Hfq is a bacterial RNA-binding protein that helps small regulatory RNAs pair with their messenger RNAs. The site considered here combined the edge of a β-sheet with neighbouring helices, and the binder was a 126-residue nanobody.

Target sequence: MSGEKTQNVQDVFLNHVRKNKVPVTVFLVNGVKLQGVITWFDNFCVLLRRDGQSQLVYKHAISTVMPAAPIQLFEPAKEDASEQS

Starting nanobody: AVQLQASGGGFVQPGGSLRLSCAASGFTSSHYTIGWFRQAPGKEREFVSAIIGSSGNTYYADSVKGRFTISRDNSKNTVYLQMNSLRAEDTATYYCARNMGFLFNPVWVAMAFGVWGQGTQVTVSS

The predicted pose of the binder on its target:
């Protein structure tokens, strides 16, 4: 498990959906979509649970993770948008 | 209401240029990834270009690299697609859209974009 100290927007997003059990759709780079709740993740992969089954999804295979409902995780609401340059 | 409005299409000769505009209302466009997609008759929508909200990083389909430039003007809440050296195969209806999810890899899936503007027609013909 990475001990990353720098705020990572991906990690903020993943922690939010994991902690709050937000249902997500995972769009893979090949166009396949998967649905479930993210129950765990690390630097390389995400564990997605649906109907009592879990599957390991490598981050390099993921295009986009879409939450089922809008979340208030900052549309990177850091006012200091300069951090993104 | 969250809306996108695409405009700037038209009829142009091969080699010509057009600039498309995607005006956003109801949200701050620089906080989101905005993408351009196009659809020719009888074909699936295909990715053209995207600009990442926070970083400003830009991405292009291979077929348009070097010819198209995506940019934005935050004061007008608008994303632009400058299209140069247009070819007949660029003829399509062009759509702009907001990514509804969190991007992990820049392989662009149209189904992950949830807010779509009305299309604007670009026709390139001699």
């Amino acid at each position: 498990m990475s001990g990353e100290k720098t705020q990572n927007v991906q990690d903020v997003f993943l922690n939010h959906v994991r902690k709050n059990k937000v249902p997500v759709t995972v769009f893979l780079v090949n166009g396949v979509k998967l649905q479930g709740v993210i129950t765990w993740f690390d630097n390389f992969c995400v564990l997605l649970r649906r109907d009592g089954q879990s599957q390991l999804v490598y981050k390099h295979a993921i295009s986009t993770v879409m939450p089922a409902a809008p979340i208030q995780l900052f549309e990177p609401a850091k006012e200091d948008a300069s951090e993104q340059s | 209401a969250v809306q996108l409005q695409a405009s700037g299409g038209g009829f142009v000769q091969p080699g010509g240029s057009l600039r498309l505009s995607c005006a956003a209302s109801g949200f701050t466009s620089s906080h989101y990834t905005i993408g351009w997609f196009r659809q020719a008759p009888g074909k699936e929508r295909e990715f053209v270009s995207a600009i990442i909200g926070s970083s400003g990083n830009t991405y292009y389909a291979d077929s348009v690299k070097g010819r198209f430039t995506i940019s934005r003007d935050n004061s007008k809440n608008t994303v632009y697609l400058q299209m140069n050296s247009l070819r007949a195969e660029d003829t399509a209806t062009y759509y702009c859209a907001r990514n509804m999810g969190f991007l992990f890899n820049p392989v662009w899936v149209a189904m992950a974009f949830g807010v779509w503007g009305q299309g604007t027609q670009v026709t390139v013909s001699s």

Every structure and outcome below was computed, and none has been tested in the lab. Residues are numbered sequentially along each chain, without an antibody numbering scheme.

The starting nanobody used its third binding loop, CDR3, to form backbone hydrogen bonds with Hfq's Ile62, Ser63 and Val65, while its side chains reached toward the target's Phe13 and Phe27. Each candidate was made by mutating the reference, the best nanobody so far, and was then compared with it.

## Candidate 1: His31Thr and Ser54Gly

His31 in CDR1 grazed Hfq's Glu75 and Pro76, and Ser54 in CDR2 grazed its Gln84. If I had to sum up the prediction for this pair in a word, it'd be worse. The model could not place the binder reliably, which such faint contacts do not explain.

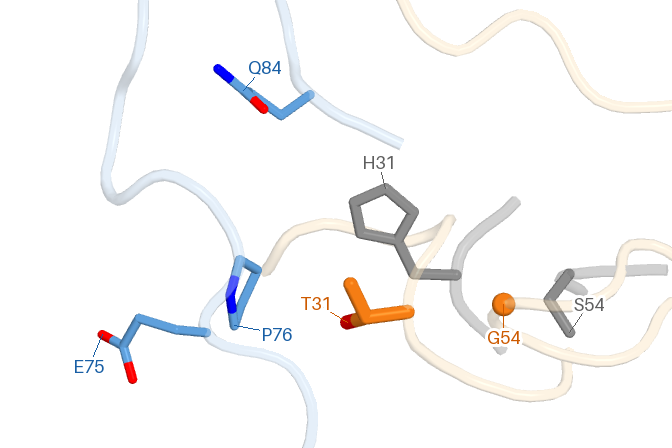
His31Thr and Ser54Gly with Hfq's Glu75, Pro76 and Gln84, showing old side chains in gray, new ones in orange and target residues in blue. Here and below, any dashes link polar atoms that lie close in one sampled model; some don't hold up in repeat predictions, and the text doesn't count them.

## Candidate 2: Met111Asp

Met111 in CDR3 rested against the target's Phe27 and Lys33. Modeling suggested that, upon Met111Asp, the binder gained affinity. Aspartate kept the Phe27 contact but no longer packed against Lys33. Its negative charge may suit the nearby lysine, although no salt bridge was seen. This candidate became the reference.

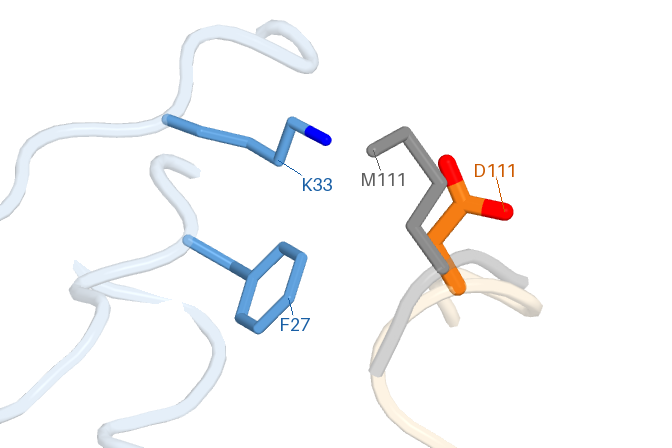
Met111Asp beside Hfq's Phe27 and Lys33.

## Candidate 3: Gly101Thr and Asn105Ile

In CDR3, Gly101 skimmed Hfq's Thr64 through Pro67, while the Asn105 side chain hydrogen-bonded to the target backbone at Lys59, His60 and Ile62. With both mutations, the modelled binder appeared to bind far less tightly, and its position was uncertain. Isoleucine cannot make those side-chain bonds and threonine may crowd the strand, so either could be responsible.

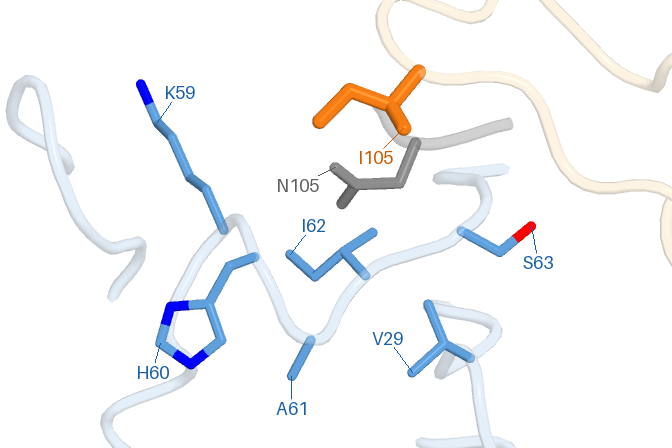
Asn105Ile, overlaid on the reference pose, with Hfq's Val29 and Lys59 through Ser63.

## Candidate 4: Val109Ala

In the reference, CDR3's Val109 lightly touched the target's Phe27, Leu28 and Ser63. In the Val109Ala variant, the binder's predicted hold was far weaker. No dependable pose emerged. The light contacts hardly account for this, though valine's branched side chain may help shape the loop.

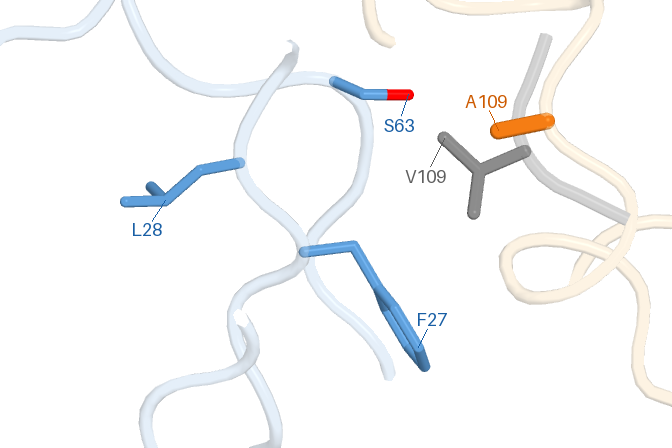
Val109Ala, overlaid on the reference pose, with Hfq's Phe27, Leu28 and Ser63.

## Candidate 5: Phe104Tyr and Asp111Asn

Phe104 in CDR3 nestled among Hfq's Gln10, Leu14, Lys59, Ile62 and Val65, and Asp111 leaned on the target's Phe27. In short, the prediction was much worse. The binder had no convincing placement. Tyrosine's hydroxyl may fit poorly in that largely nonpolar pocket, but the charge at binder position 111 was lost at the same time.

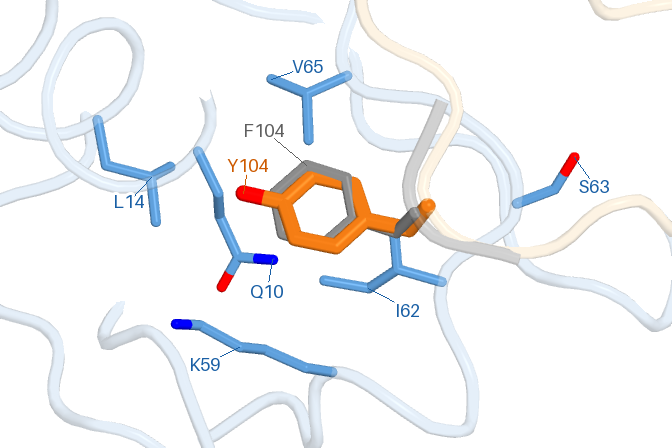
Phe104Tyr among Hfq's Gln10, Leu14, Lys59, Ile62, Ser63 and Val65.

## Candidate 6: Asn105Gly

Besides its hydrogen bonds, Asn105 packed against the target's His60 and Ile62. Modeling suggested that the switch to glycine cost a great deal of affinity, and left the pose unresolved. This lone mutation showed that the asparagine mattered, probably because it ties the loop to Hfq's backbone. Glycine also adds flexibility.

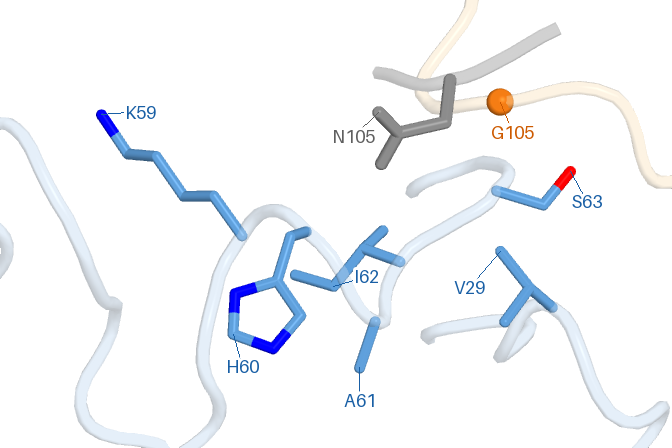
Asn105Gly, overlaid on the reference pose, with Hfq's Val29 and Lys59 through Ser63.

## Candidate 7: Phe102Met

CDR3's Phe102 lay against Val9, Gln10 and Phe13 of the Hfq helix, with a backbone bond to the target's Val65. With Phe102Met, the binder was predicted to bind about as tightly. Methionine kept all these contacts, suggesting that hydrophobic bulk sufficed without a ring. The reference kept phenylalanine.

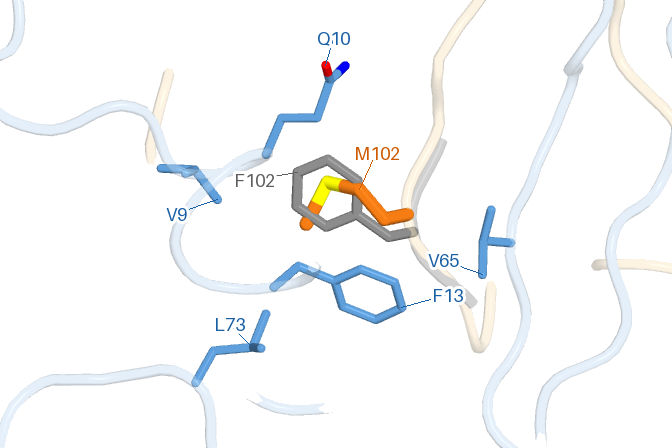
Phe102Met with Hfq's Val9, Gln10, Phe13, Val65 and Leu73.

## Candidate 8: Phe104His and Val109Gln

Phe104 filled the pocket by Hfq's Leu14 and Ile62, while Val109 brushed the target's Phe27. In the double variant, the computed hold was much weaker, with no trustworthy pose. Both mutations put polar groups in place of hydrophobic ones, a plausible cost that cannot be divided between them.

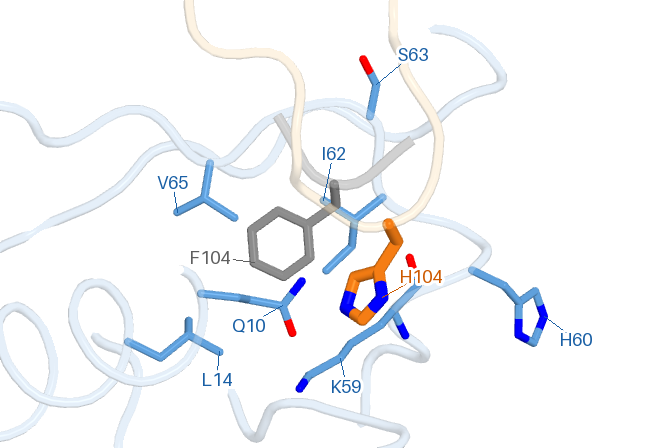
Phe104His, overlaid on the reference pose, with Hfq residues including Leu14, Ile62 and Val65.

## Candidate 9: Asn99Gln and Asn105Trp

Asn99, early in CDR3, just reached Hfq's Thr64, and Asn105 bonded to the target backbone around His60. My summary of this prediction would be far worse. The model found no reliable arrangement. Tryptophan probably cannot reproduce the small amide's bonds, though Asn99Gln may have contributed.

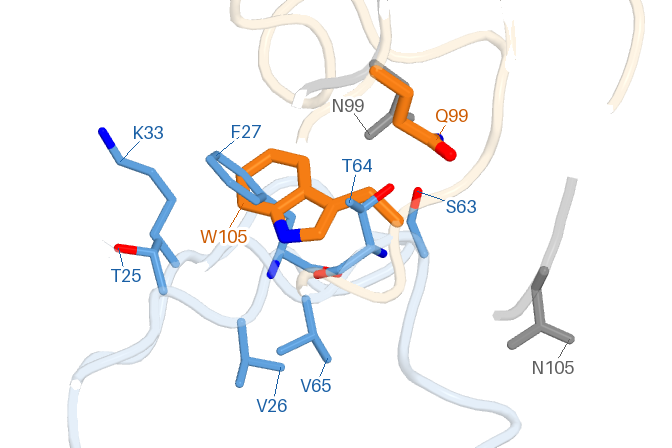
Asn105Trp and Asn99Gln, overlaid on the reference pose, with Hfq residues including Phe27, Lys33 and Thr64.

## Candidate 10: His31Lys and Trp108Phe

Neither His31 nor CDR3's Trp108 had a consistent target contact in the reference. Modeling suggested that, with these mutations, the binder gained affinity. Lys31 still had no steady partner, Phe108 grazed Hfq's Ser63, and the binder's Phe102 picked up the target's Leu73. A smaller ring may have let the loop settle, but neither mutation was tested alone. Both entered the reference.

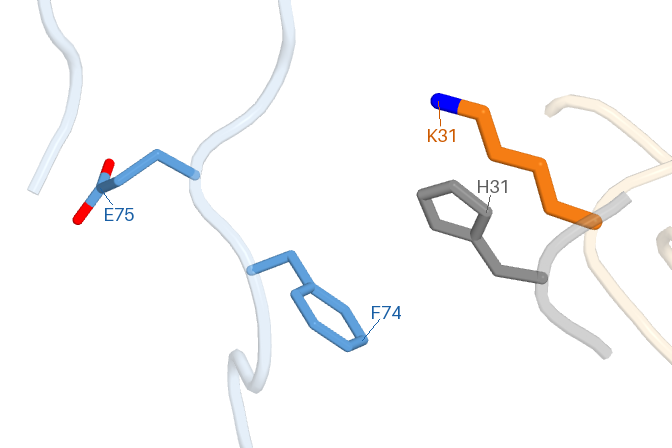
His31Lys with Hfq's Phe74 and Glu75.

## Candidate 11: Ser54Gly and Asn99Leu

Ser54 had no lasting target contact, and Asn99 only brushed Hfq's Thr64. With this pair, the modelled binder appeared to bind far more tightly. Leu99 packed against that threonine, Gly54 found no steady partner, and Phe102 lost its contact with the target's Leu73. Leucine may suit threonine's methyl group, although an effect of the glycine cannot be excluded. Both mutations were carried forward.

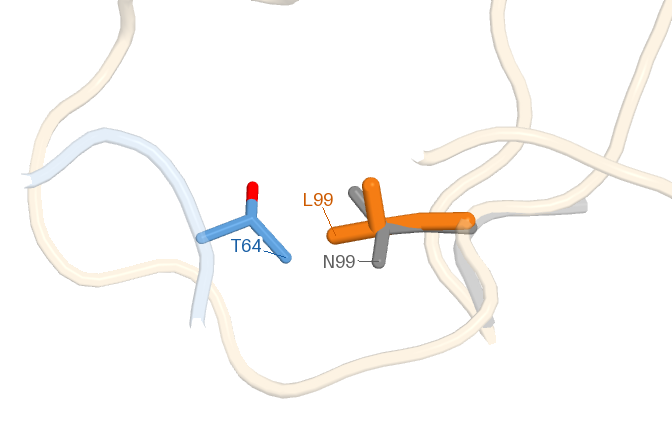
Asn99Leu beside Hfq's Thr64.

## Candidate 12: Lys31His and Asn105Trp

Lys31 lacked a stable contact, while Asn105 now bonded to the backbone of Hfq's Lys59 and Ile62 and leaned on its His60. In this variant, the predicted hold was far weaker. His31 grazed the target's Gln84. Trp105 packed against Hfq's Val29 and His60 and kept its main-chain pairing, but the side-chain hydrogen bonds vanished, which seems the likeliest cause.

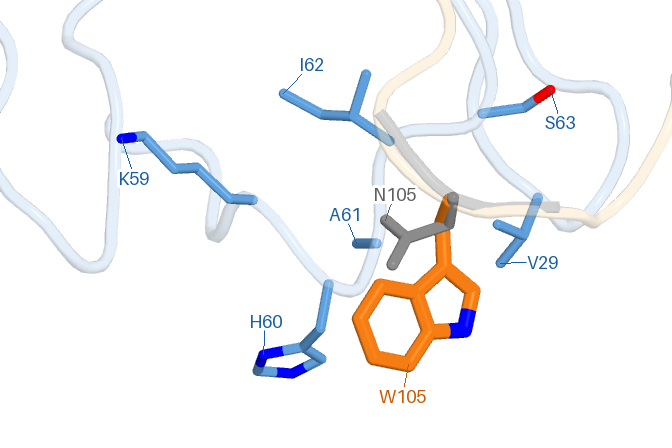
Asn105Trp with Hfq's Val29 and Lys59 through Ser63.

## Candidate 13: Lys31Asn and Phe104Asp

Lys31 had no regular partner, whereas Phe104 occupied its pocket, now also touching Hfq's Phe13. Put briefly, the computed result was much worse. No pose could be assigned with confidence. Burying a charge among nonpolar residues is costly, so I suspect Phe104Asp, though it was not isolated.

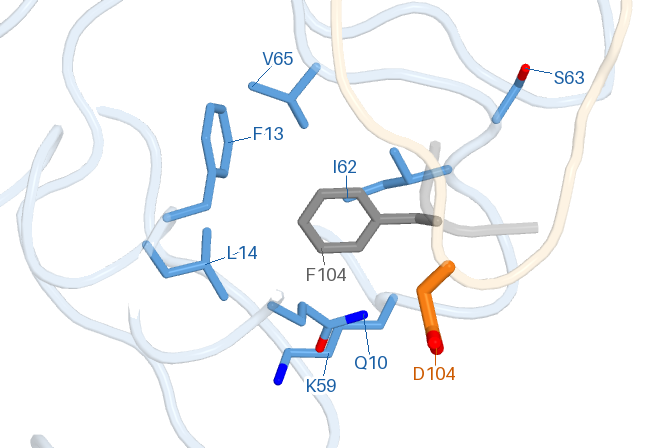
Phe104Asp, overlaid on the reference pose, with Hfq residues including Phe13, Leu14, Ile62 and Val65.

## Candidate 14: Asn105Tyr and Phe108His

Asn105 gripped the target backbone at Lys59 and Ile62, and Phe108 skimmed Hfq's Ser63. Modeling suggested a large loss of affinity, with the binder's placement in doubt. A ring at position 105 again presumably sacrificed the amide's bonds, and the histidine's share is unknown.

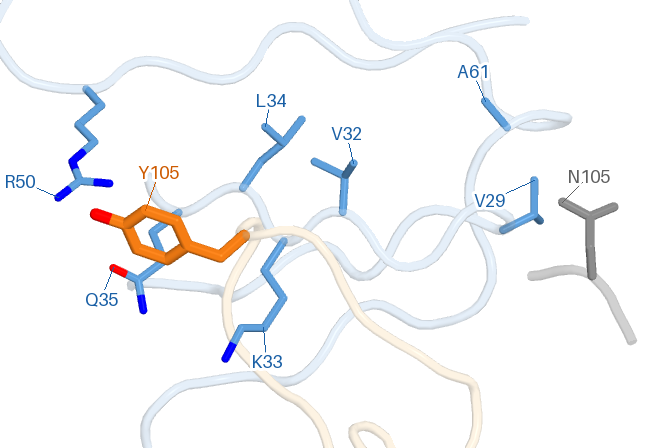
Asn105Tyr, overlaid on the reference pose, with Hfq residues including Val29, Lys33, Arg50 and Ala61.

## Candidate 15: Asn105Gly

This mutation removed the Asn105 side chain from its place against Hfq's His60, this time in the updated reference. With glycine, the binder was expected to bind less tightly. Gly105 only grazed the target's Ile62 and Ser63. The binder's Val109 gained packing against Hfq's Phe27 and Ser63, apparently too little to replace the lost hydrogen bonds.

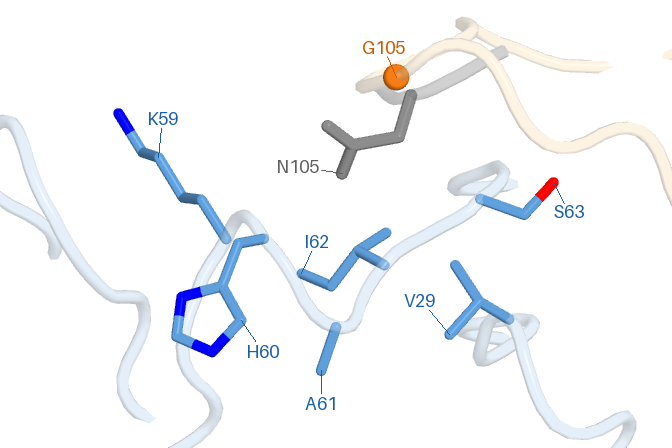
Asn105Gly with Hfq's Val29 and Lys59 through Ser63.

## Candidate 16: Leu103Ile and Val107Arg

In CDR3, Leu103 brushed Hfq's Ser63 and Thr64, while Val107 rested on the target's Val29 and made a backbone hydrogen bond to its Ser63. In this variant, the modelled hold was far weaker. Those contacts all survived, and the binder's Asn105 and Val109 even gained some, so contacts do not explain the result. Arginine's charge may be unwelcome beside a valine, or isoleucine may strain the loop.

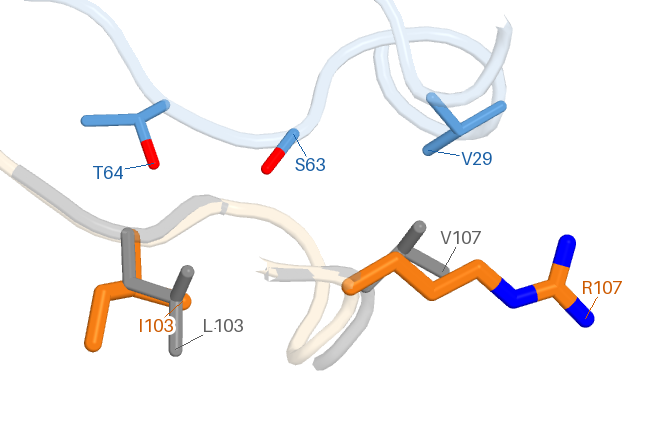
Val107Arg and Leu103Ile with Hfq's Val29, Ser63 and Thr64.

## Candidate 17: Phe104Ile and Ala112Leu

Phe104 sat between the target's helices and strand, and CDR3's Ala112 fitted against Hfq's Phe27 and Thr64. If I had to sum up this prediction, it'd be far worse. No credible pose remained. Isoleucine may underfill the pocket, leucine may overfill the alanine's space, or both.

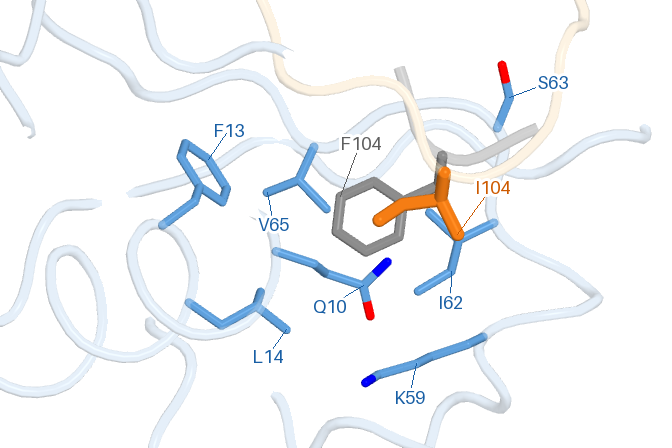
Phe104Ile with Hfq residues including Phe13, Leu14, Ile62 and Val65.

## What Hfq wants from a binder

The best design was candidate 11, carrying His31Lys, Ser54Gly, Asn99Leu, Trp108Phe and Met111Asp. It was predicted to be far better than the start, with a confidently modelled interface.

Final nanobody: AVQLQASGGGFVQPGGSLRLSCAASGFTSSKYTIGWFRQAPGKEREFVSAIIGGSGNTYYADSVKGRFTISRDNSKNTVYLQMNSLRAEDTATYYCARLMGFLFNPVFVADAFGVWGQGTQVTVSS

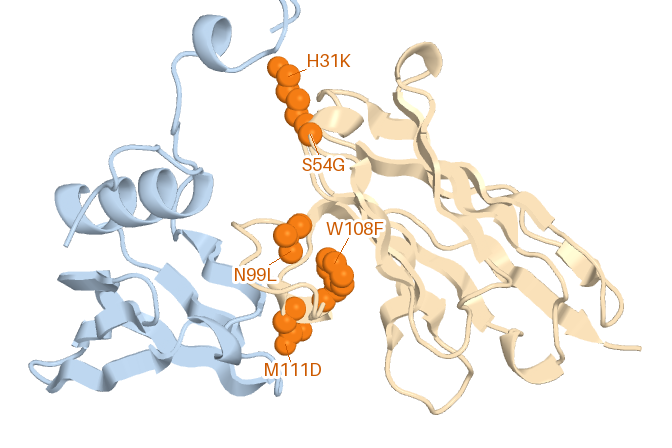
The final complex, with Hfq in pale blue, the nanobody in pale orange and side chains that differ from the start as orange spheres.

The predictions favored a CDR3 that paired its backbone with Hfq's Ile62, Ser63 and Val65, anchored by Phe104 in the hydrophobic pocket and by Asn105 bonding to the target backbone. Every candidate that replaced either anchor fared worse, although Phe104 was only changed alongside other residues.

Around the anchors, the favored binder had phenylalanine or methionine at 102 against the helix and valine at 109. Its Leu99, Met100 and Val107 offered nonpolar surfaces to Hfq's Thr64, Met66 and Val29, respectively, while its Asp111 and small Ala112 met the target's Phe27.

The predictions argued against glycine or bulky side chains at binder position 105 and against trimming Val109 to alanine. More tentatively, since these came in pairs, they disfavored polar or smaller residues at 104, arginine at 107 and extra bulk at 112.